# Side-chain chemistry of a nanobody against a Pseudomonas thioredoxin family protein

A surface that mixes carboxylates with nonpolar side chains poses a chemical problem: a binder must cover the nonpolar groups without stripping the charged ones of water and leaving them unpartnered. The site considered here, on a thioredoxin family protein from Pseudomonas, is such a surface, and the binder is a nanobody. All structures and binding outcomes below are computed predictions, with no experimental measurement behind them.

Target sequence: MSMISLHNPFTLKSLLERYEHHRPSLLLIRSESCPPCVELHPQLETLAGQWPRVDFYEFNVDTCADPQQDFELTQLFQWWGVKYLPSQIFLATGLTPDIISTRRLDVIERKLHALSRPAADLTPPGIQPR

Starting nanobody: QVQLVESGGGLVQAGGSLRLSCAASGSTSSNPNMGWYRQAPGKQRELVATIDYTDGPQYADSVKGRFTISRDNAKNTVYLQMNSLKPEDTAVYYCRHSEVRGGIYSSYWGQGTQVTVSS

Predicted structure:
Amino acid sequence: MSMISLHNPFTLKSLLERYEHHRPSLLLIRSESCPPCVELHPQLETLAGQWPRVDFYEFNVDTCADPQQDFELTQLFQWWGVKYLPSQIFLATGLTPDIISTRRLDVIERKLHALSRPAADLTPPGIQPR
Amino acid sequence: QVQLVESGGGLVQAGGSLRLSCAASGSTSSNPNMGWYRQAPGKQRELVATIDYTDGPQYADSVKGRFTISRDNAKNTVYLQMNSLKPEDTAVYYCRHSEVRGGIYSSYWGQGTQVTVSS
């Protein structure tokens, strides 16, 4: 299973604002100008094959085509708290997006295990419908 | 902060050549992504060429084989050599510089330089 590439900040916004996710998801925010991103990206490609019930997405910030897209991306980063690259965003139905910034695969795997755990009872707090 | 100054635009006959320069000043990272974009009147801005440390030069299909992007690290300058120019290459050409420094993403754009190709 390979990662799904997102290229448009508006598609990224739609994913982040979605209440319902078919499956739990991990989204990597990266750049080719970010050495830790370059090192992490192939490790996450491999990890995606080990987690077939999680959708893996990536957004390469270098793909913004004009200042309007750069502005939209900056606004999204500010609103959701994406401050450093690489960033990882964990998404699941009814949960507020969980955003971290790490190069440690073990930290990412612990988050994936927590994200995939069955909830005994889950009332979504502060959910943002699409 | 990074400031970008483009130069090298102008009027040229079809089949001719131009060399665009984009000089970056200010505090820059060692691994920036730099590129050239263009915007013709009434059209959306489009990618022309990029250069980074991972994949090297990348080009839009419409310019492959005619345009070459290169970098002079000593001058903090990126170039776009444009050969075999066509009227459809007429546009304002913009330099873009993006970088991640201390984990923080930043992007910068130049003011643009006009390229006009007469038939």
């Amino acid at each position: 299973m390979s990662m799904i590439s997102l290229h448009n900040p508006f598609t990224l916004k739609s994913l982040l604002e979605r209440y319902e996710h078919h499956r739990p998801s991990l989204l990597l925010i990266r750049s080719e100008s970010c050495p830790p991103c370059v090192e992490l990206h192939p490790q996450l490609e491999t990890l995606a094959g080990q987690w077939p019930r999680v959708d893996f997405y990536e957004f390469n910030v270098d793909t913004c085509a004009d200042p309007q897209q750069d502005f939209e991306l900056t606004q999204l980063f500010q609103w959701w708290g994406v401050k450093y690259l690489p960033s990882q965003i964990f998404l699941a139905t009814g949960l507020t997006p969980d955003i971290i910034s790490t190069r440690r695969l073990d930290v990412i795997e612990r988050k994936l295990h927590a994200l995939s755990r069955p909830a005994a009872d889950l009332t979504p707090p502060g959910i943002q419908p699409r | 902060q990074v400031q970008l100054v483009e130069s090298g635009g102008g009027l040229v006959q079809a089949g001719g050549s131009l060399r665009l320069s984009c000089a970056a000043s200010g505090s820059t990272s060692s691994n920036p992504n730099m590129g050239w974009y263009r915007q013709a009147p009434g059209k959306q801005r489009e990618l022309v060429a990029t250069i980074d440390y991972t994949d090297g030069p990348q080009y839009a299909d419409s310019v492959k084989g005619r345009f070459t992007i290169s970098r002079d690290n000593a001058k903090n300058t990126v170039y776009l050599q444009m050969n075999s120019l066509k009227p459809e290459d007429t546009a304002v050409y913009y330099c873009r510089h993006s970088e991640v420094r201390g984990g923080i993403y930043s992007s910068y754009w130049g003011q643009g330089t006009q390229v006009t190709v007469s038939s």

Residues are numbered sequentially along each chain, not by an antibody scheme. Each trial modifies the parent sequence, meaning the best design so far. The first parent has no reliably modelled binding position.

## 1. P32V + V100T

Here P32V + V100T, in CDR1 and CDR3 respectively, is examined. Predicted binding to the target is enhanced. A defined complex emerges, in which binder T100 hydrogen-bonds to target S33 and rests against target C34, while binder V32 makes no lasting contact. Threonine keeps the branched shape of valine but adds a hydroxyl, which plausibly suits this partly polar loop. The two contributions cannot be separated, and both replacements are carried forward.

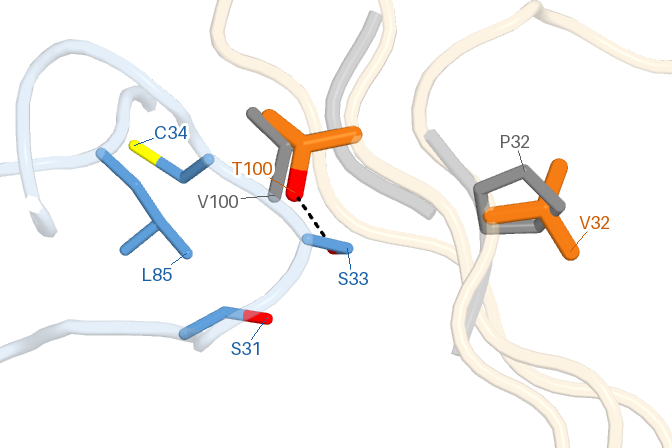
V100T and P32V near target S31, S33, C34 and L85, with old side chains gray, new ones orange and target residues blue. Throughout, dashed lines are the polar contacts of just the one model drawn; some don't hold up in repeat predictions, and the text doesn't count them.

## 2. D52N

Carrying D52N in CDR2, the binder forms a predicted interaction stronger than that of the parent sequence. Binder D52 lies close to the like charge of target E32, whereas the neutral N52 has no persistent partner. Relief of repulsion is a likely explanation, although binder D55 now approaches E32 instead. Binder T54 also gains contact with target V38, and binder Y53 leaves E32. The replacement is kept.

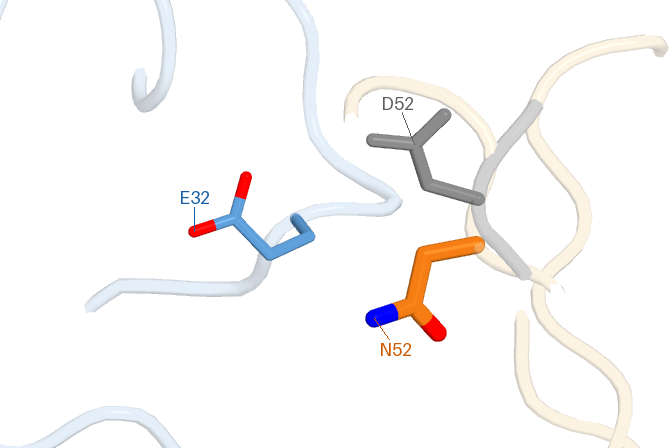
D52N beside target E32.

## 3. Y105N

Of the parent sequence and the CDR3 variant Y105N, the better predicted binder is the parent, by far. Binder Y105 lies against target S31, V61 and L85 and hydrogen-bonds to target D62. With asparagine, no reliable complex is obtained. The short amide can form hydrogen bonds but probably lacks the reach and nonpolar surface of the ring.

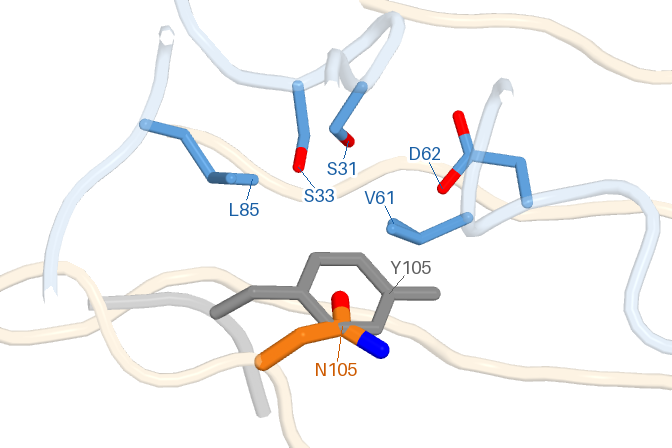
Y105N among target S31, S33, V61, D62 and L85.

## 4. R96I + G103D + Y105L

The R96I + G103D + Y105L variant, altered only in CDR3, will presumably bind far more weakly than the parent sequence. Binder R96 forms a salt bridge with target D70 and hydrogen bonds to the backbone of target D62 and C64, while binder G103 pairs backbone to backbone with target L85. The variant cannot be placed with confidence. It gives up a positive charge and the tyrosine hydroxyl and brings an acid to an acidic site, but no single change can be blamed.

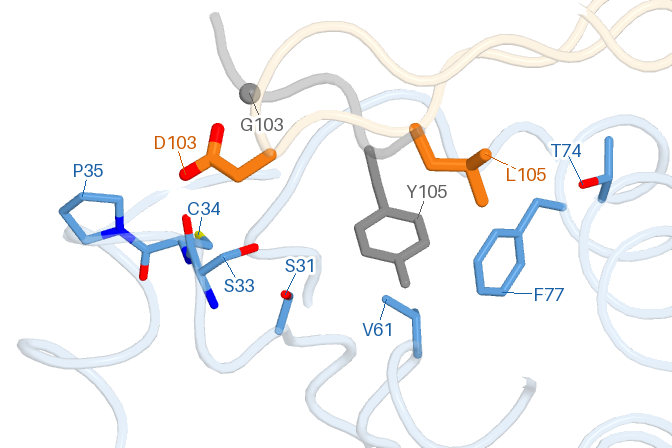
Y105L and G103D with target S31, S33, C34, P35, V61, T74 and F77.

## 5. R96F + Y105W

Here R96F + Y105W is examined. Predicted binding is greatly diminished, and the binder's position becomes uncertain. Phenylalanine cannot reproduce the salt bridge from binder R96 to target D70. Tryptophan stays aromatic but is bulkier than tyrosine and lacks its hydroxyl for target D62. Either change could be responsible.

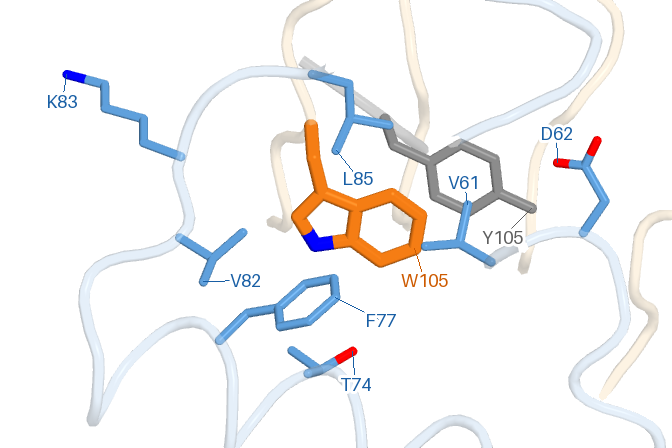
Y105W with target V61, D62, T74, F77, V82, K83 and L85.

## 6. Y105A

Carrying Y105A, the binder is predicted to interact much more weakly than the parent sequence. Alanine removes both the ring that covers target S31, V61 and L85 and the hydroxyl that can reach target D62, and no dependable complex remains. Since a methyl group is unlikely to clash, the loss probably reflects what tyrosine itself supplies.

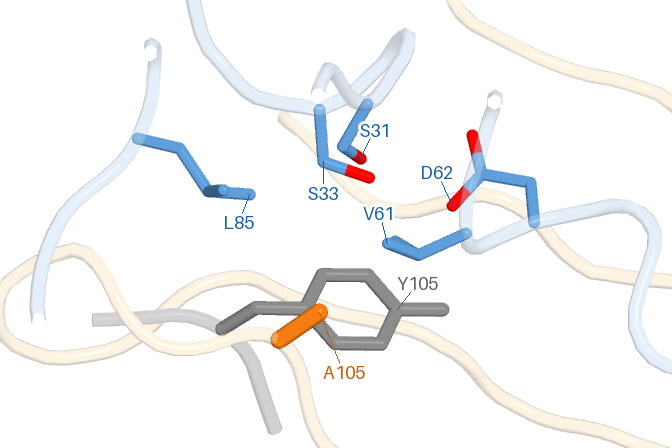
Y105A among target S31, S33, V61, D62 and L85.

## 7. R96S + G103L

Between the parent sequence and R96S + G103L, the prediction strongly favors the parent. The variant finds no well-defined position. Serine is uncharged and probably too short to span target D62, C64 and D70 as arginine does, while leucine may hinder the close approach of binder G103 to the backbone of target L85. These effects are confounded.

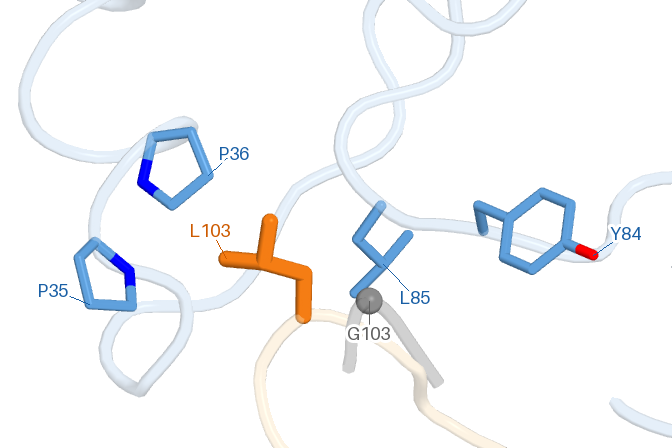
G103L near target P35, P36, Y84 and L85.

## 8. R96P + S98W

The R96P + S98W variant is expected to bind far more weakly than the parent sequence. Proline removes the arginine's polar network and constrains the start of CDR3. Binder S98 only grazes target S33 and D62, but this need not mean there is room for tryptophan. With no trustworthy complex to inspect, the cause remains unassigned.

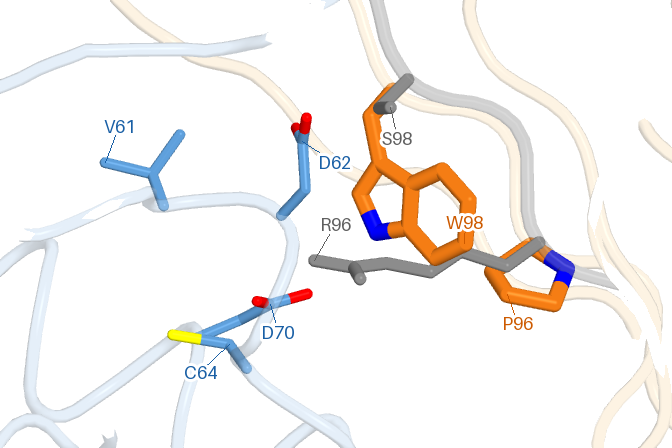
S98W and R96P, laid onto the parent's pose, with target V61, D62, C64 and D70.

## 9. N31F + T54G + E99Q

Here N31F + T54G + E99Q, one replacement in each CDR, is examined. Modelled binding is enhanced. Binder F31 meets target P35 as asparagine does, but offers an aromatic face to the proline ring. Binder G54 trades the threonine's contact with target V38 for a hydrogen bond between its backbone and that of target E32. Binder Q99, like the glutamate, only brushes target S33, but removes a negative charge.

Elsewhere, binder T100 gains a hydrogen bond to the target S33 backbone, and binder Y105 loses its bond to target D62. The credit belongs to the set, and all three replacements are retained.

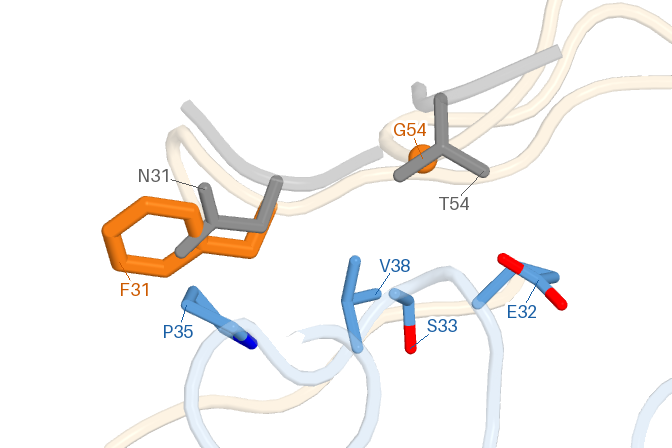
N31F and T54G with target E32, S33, P35 and V38.

## 10. G103S + I104F

Carrying G103S + I104F in CDR3, the binder forms a predicted interaction far weaker than that of the parent sequence. In the parent, binder G103 bonds to the backbone of target L85 and binder I104 leans on target Y84. The variant has no secure placement. Both side chains grow, which may disturb a close fit, although neither replacement is tested alone.

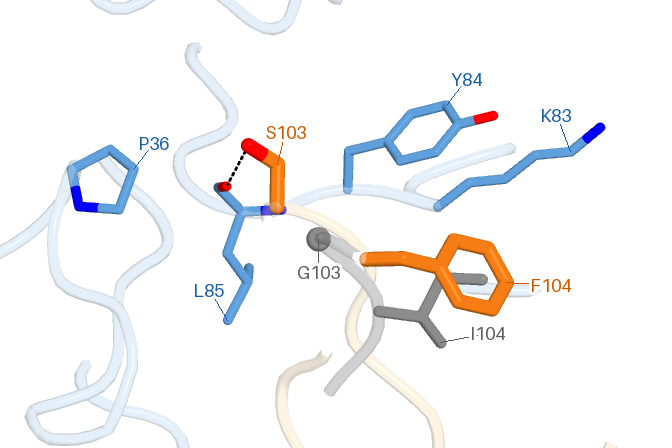
G103S and I104F near target P36, K83, Y84 and L85.

## 11. D55G

Of the parent sequence and the CDR2 variant D55G, the better predicted binder is the variant. Neither residue at position 55 touches the target consistently, so the effect appears indirect, perhaps through reduced negative charge or a freer loop. Binder N52 gains a hydrogen bond to target E32, binder N33 meets target D62, and framework Y37 bonds to the D62 backbone.

In exchange, binder R45 leaves target P67, binder R96 loses its bond to the target C64 backbone, and the backbone of binder T100 releases target S33. D55G is carried forward.

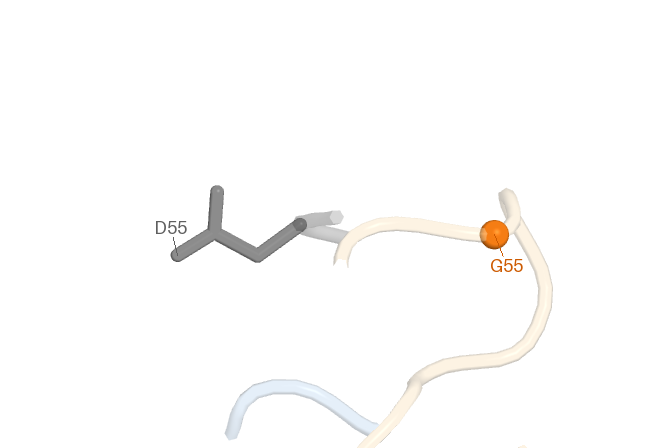
D55G, with the old binder laid onto the new pose and no target residue close enough to draw.

## 12. Y105N

In this newer background, the Y105N variant will presumably bind much more weakly than the parent sequence. Binder Y105, again bonded to target D62, covers target S31, V61 and L85, whereas N105 holds no lasting contact. Binder R96 and T100 also lose hydrogen bonds to the backbone of target D62 and S33, respectively. The tyrosine therefore seems to help seat the rest of CDR3.

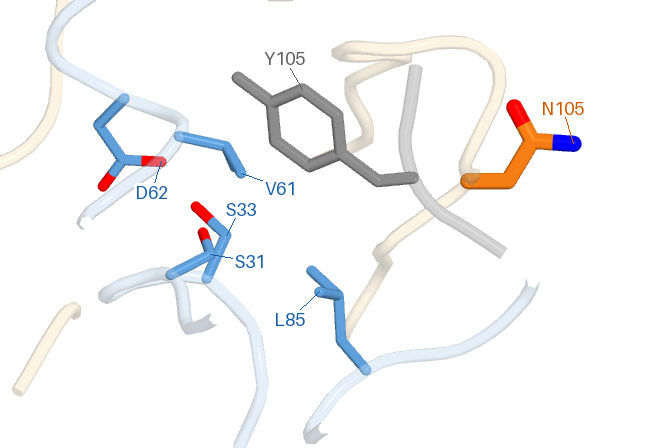
Y105N in the newer background, with target S31, S33, V61, D62 and L85.

## 13. T100I

Here T100I is examined. Predicted binding is sharply diminished, and no reliable complex forms. Binder T100 hydrogen-bonds to both the side chain and the backbone of target S33 while touching target C34. Isoleucine, like the original valine, is branched but has no hydroxyl, which suggests that this position needs a polar group.

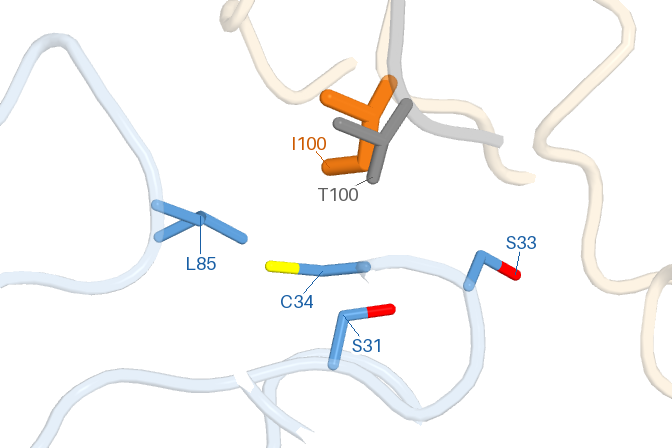
T100I near target S31, S33, C34 and L85.

## 14. N52Y

Carrying N52Y, the binder is expected to interact far more weakly than the parent sequence. Binder N52 hydrogen-bonds to the side chain and backbone of target E32, whereas Y52 merely lies against target E32 and D62. Binder N33 and Y37 lose target D62, and binder Y53 loses target S33. The three contacts surrendered in trial 11 return but evidently do not compensate. A compact, neutral amide seems to suit these acids better than a bulky ring or another acid.

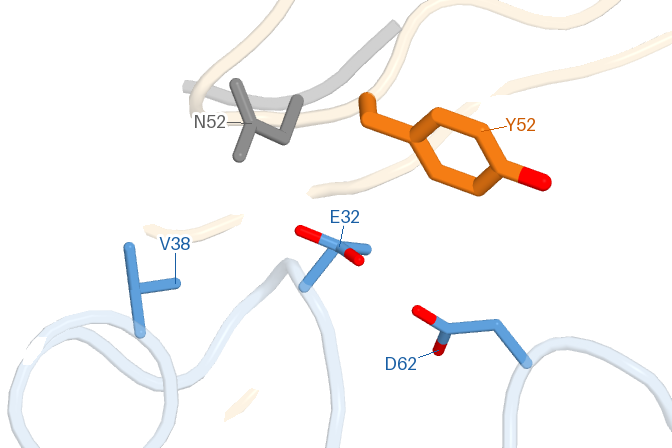
N52Y with target E32, V38 and D62.

## 15. R96H

Of the parent sequence and R96H, the parent is by far the better predicted binder. Binder R96 lies along target D62 and C64, bonds to the D62 backbone and pairs with target D70. With histidine, which is shorter and mostly uncharged at neutral pH, the complex becomes ill-defined. This isolated replacement suggests a need for arginine's reach and charge, consistent with every earlier variant at position 96.

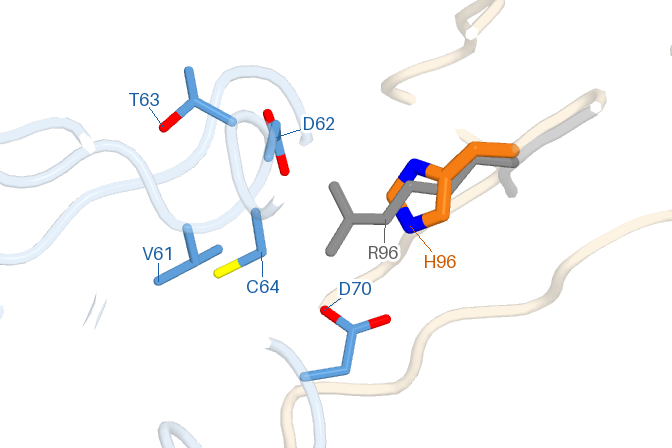
R96H with target V61, D62, T63, C64 and D70.

## 16. F31K

The CDR1 variant F31K will presumably bind far more weakly than the parent sequence. Binder F31 rests on target P35, and with lysine no convincing placement survives. Since asparagine is tolerated here in earlier parents, a long, charged side chain may be the difficulty, although one lost contact does not fully explain so large an effect.

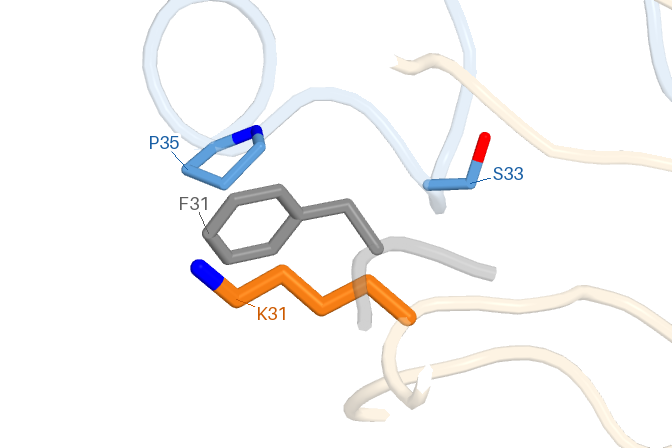
F31K near target S33 and P35.

## What the target asks of a binder

The best design is that of trial 11, carrying N31F + P32V + D52N + T54G + D55G + E99Q + V100T. Its interface is confidently modelled, and its predicted binding is far better than that of the start.

Final nanobody: QVQLVESGGGLVQAGGSLRLSCAASGSTSSFVNMGWYRQAPGKQRELVATINYGGGPQYADSVKGRFTISRDNAKNTVYLQMNSLKPEDTAVYYCRHSQTRGGIYSSYWGQGTQVTVSS

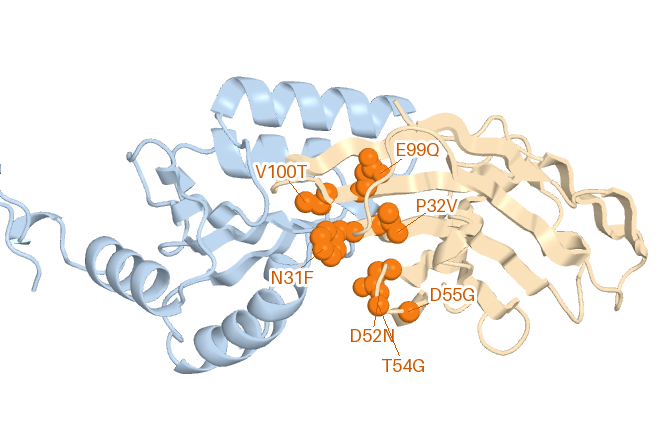
The final complex, with the target pale blue, the binder pale orange and side chains that differ from the start as orange spheres.

The predictions favor an interface built on CDR3: a long, cationic arginine at binder position 96 for target D62 and D70, a tyrosine at 105 spanning target V61, L85 and D62, and a small hydroxyl-bearing residue at 100 for target S33. Around this core, they favor a neutral amide at binder position 52 for target E32 and, less certainly, an aromatic ring at 31 on target P35. Binder G103 and I104, which meet target L85 and Y84, are varied only in combinations, none favorable. Framework Y37, R45 and W109 contact the target between D62 and D70 but are untested.

The predictions disfavor acids at binder positions 52 and 55, a bulky ring at 52, lysine at 31, a purely nonpolar side chain at 100, and surrendering either R96 or Y105.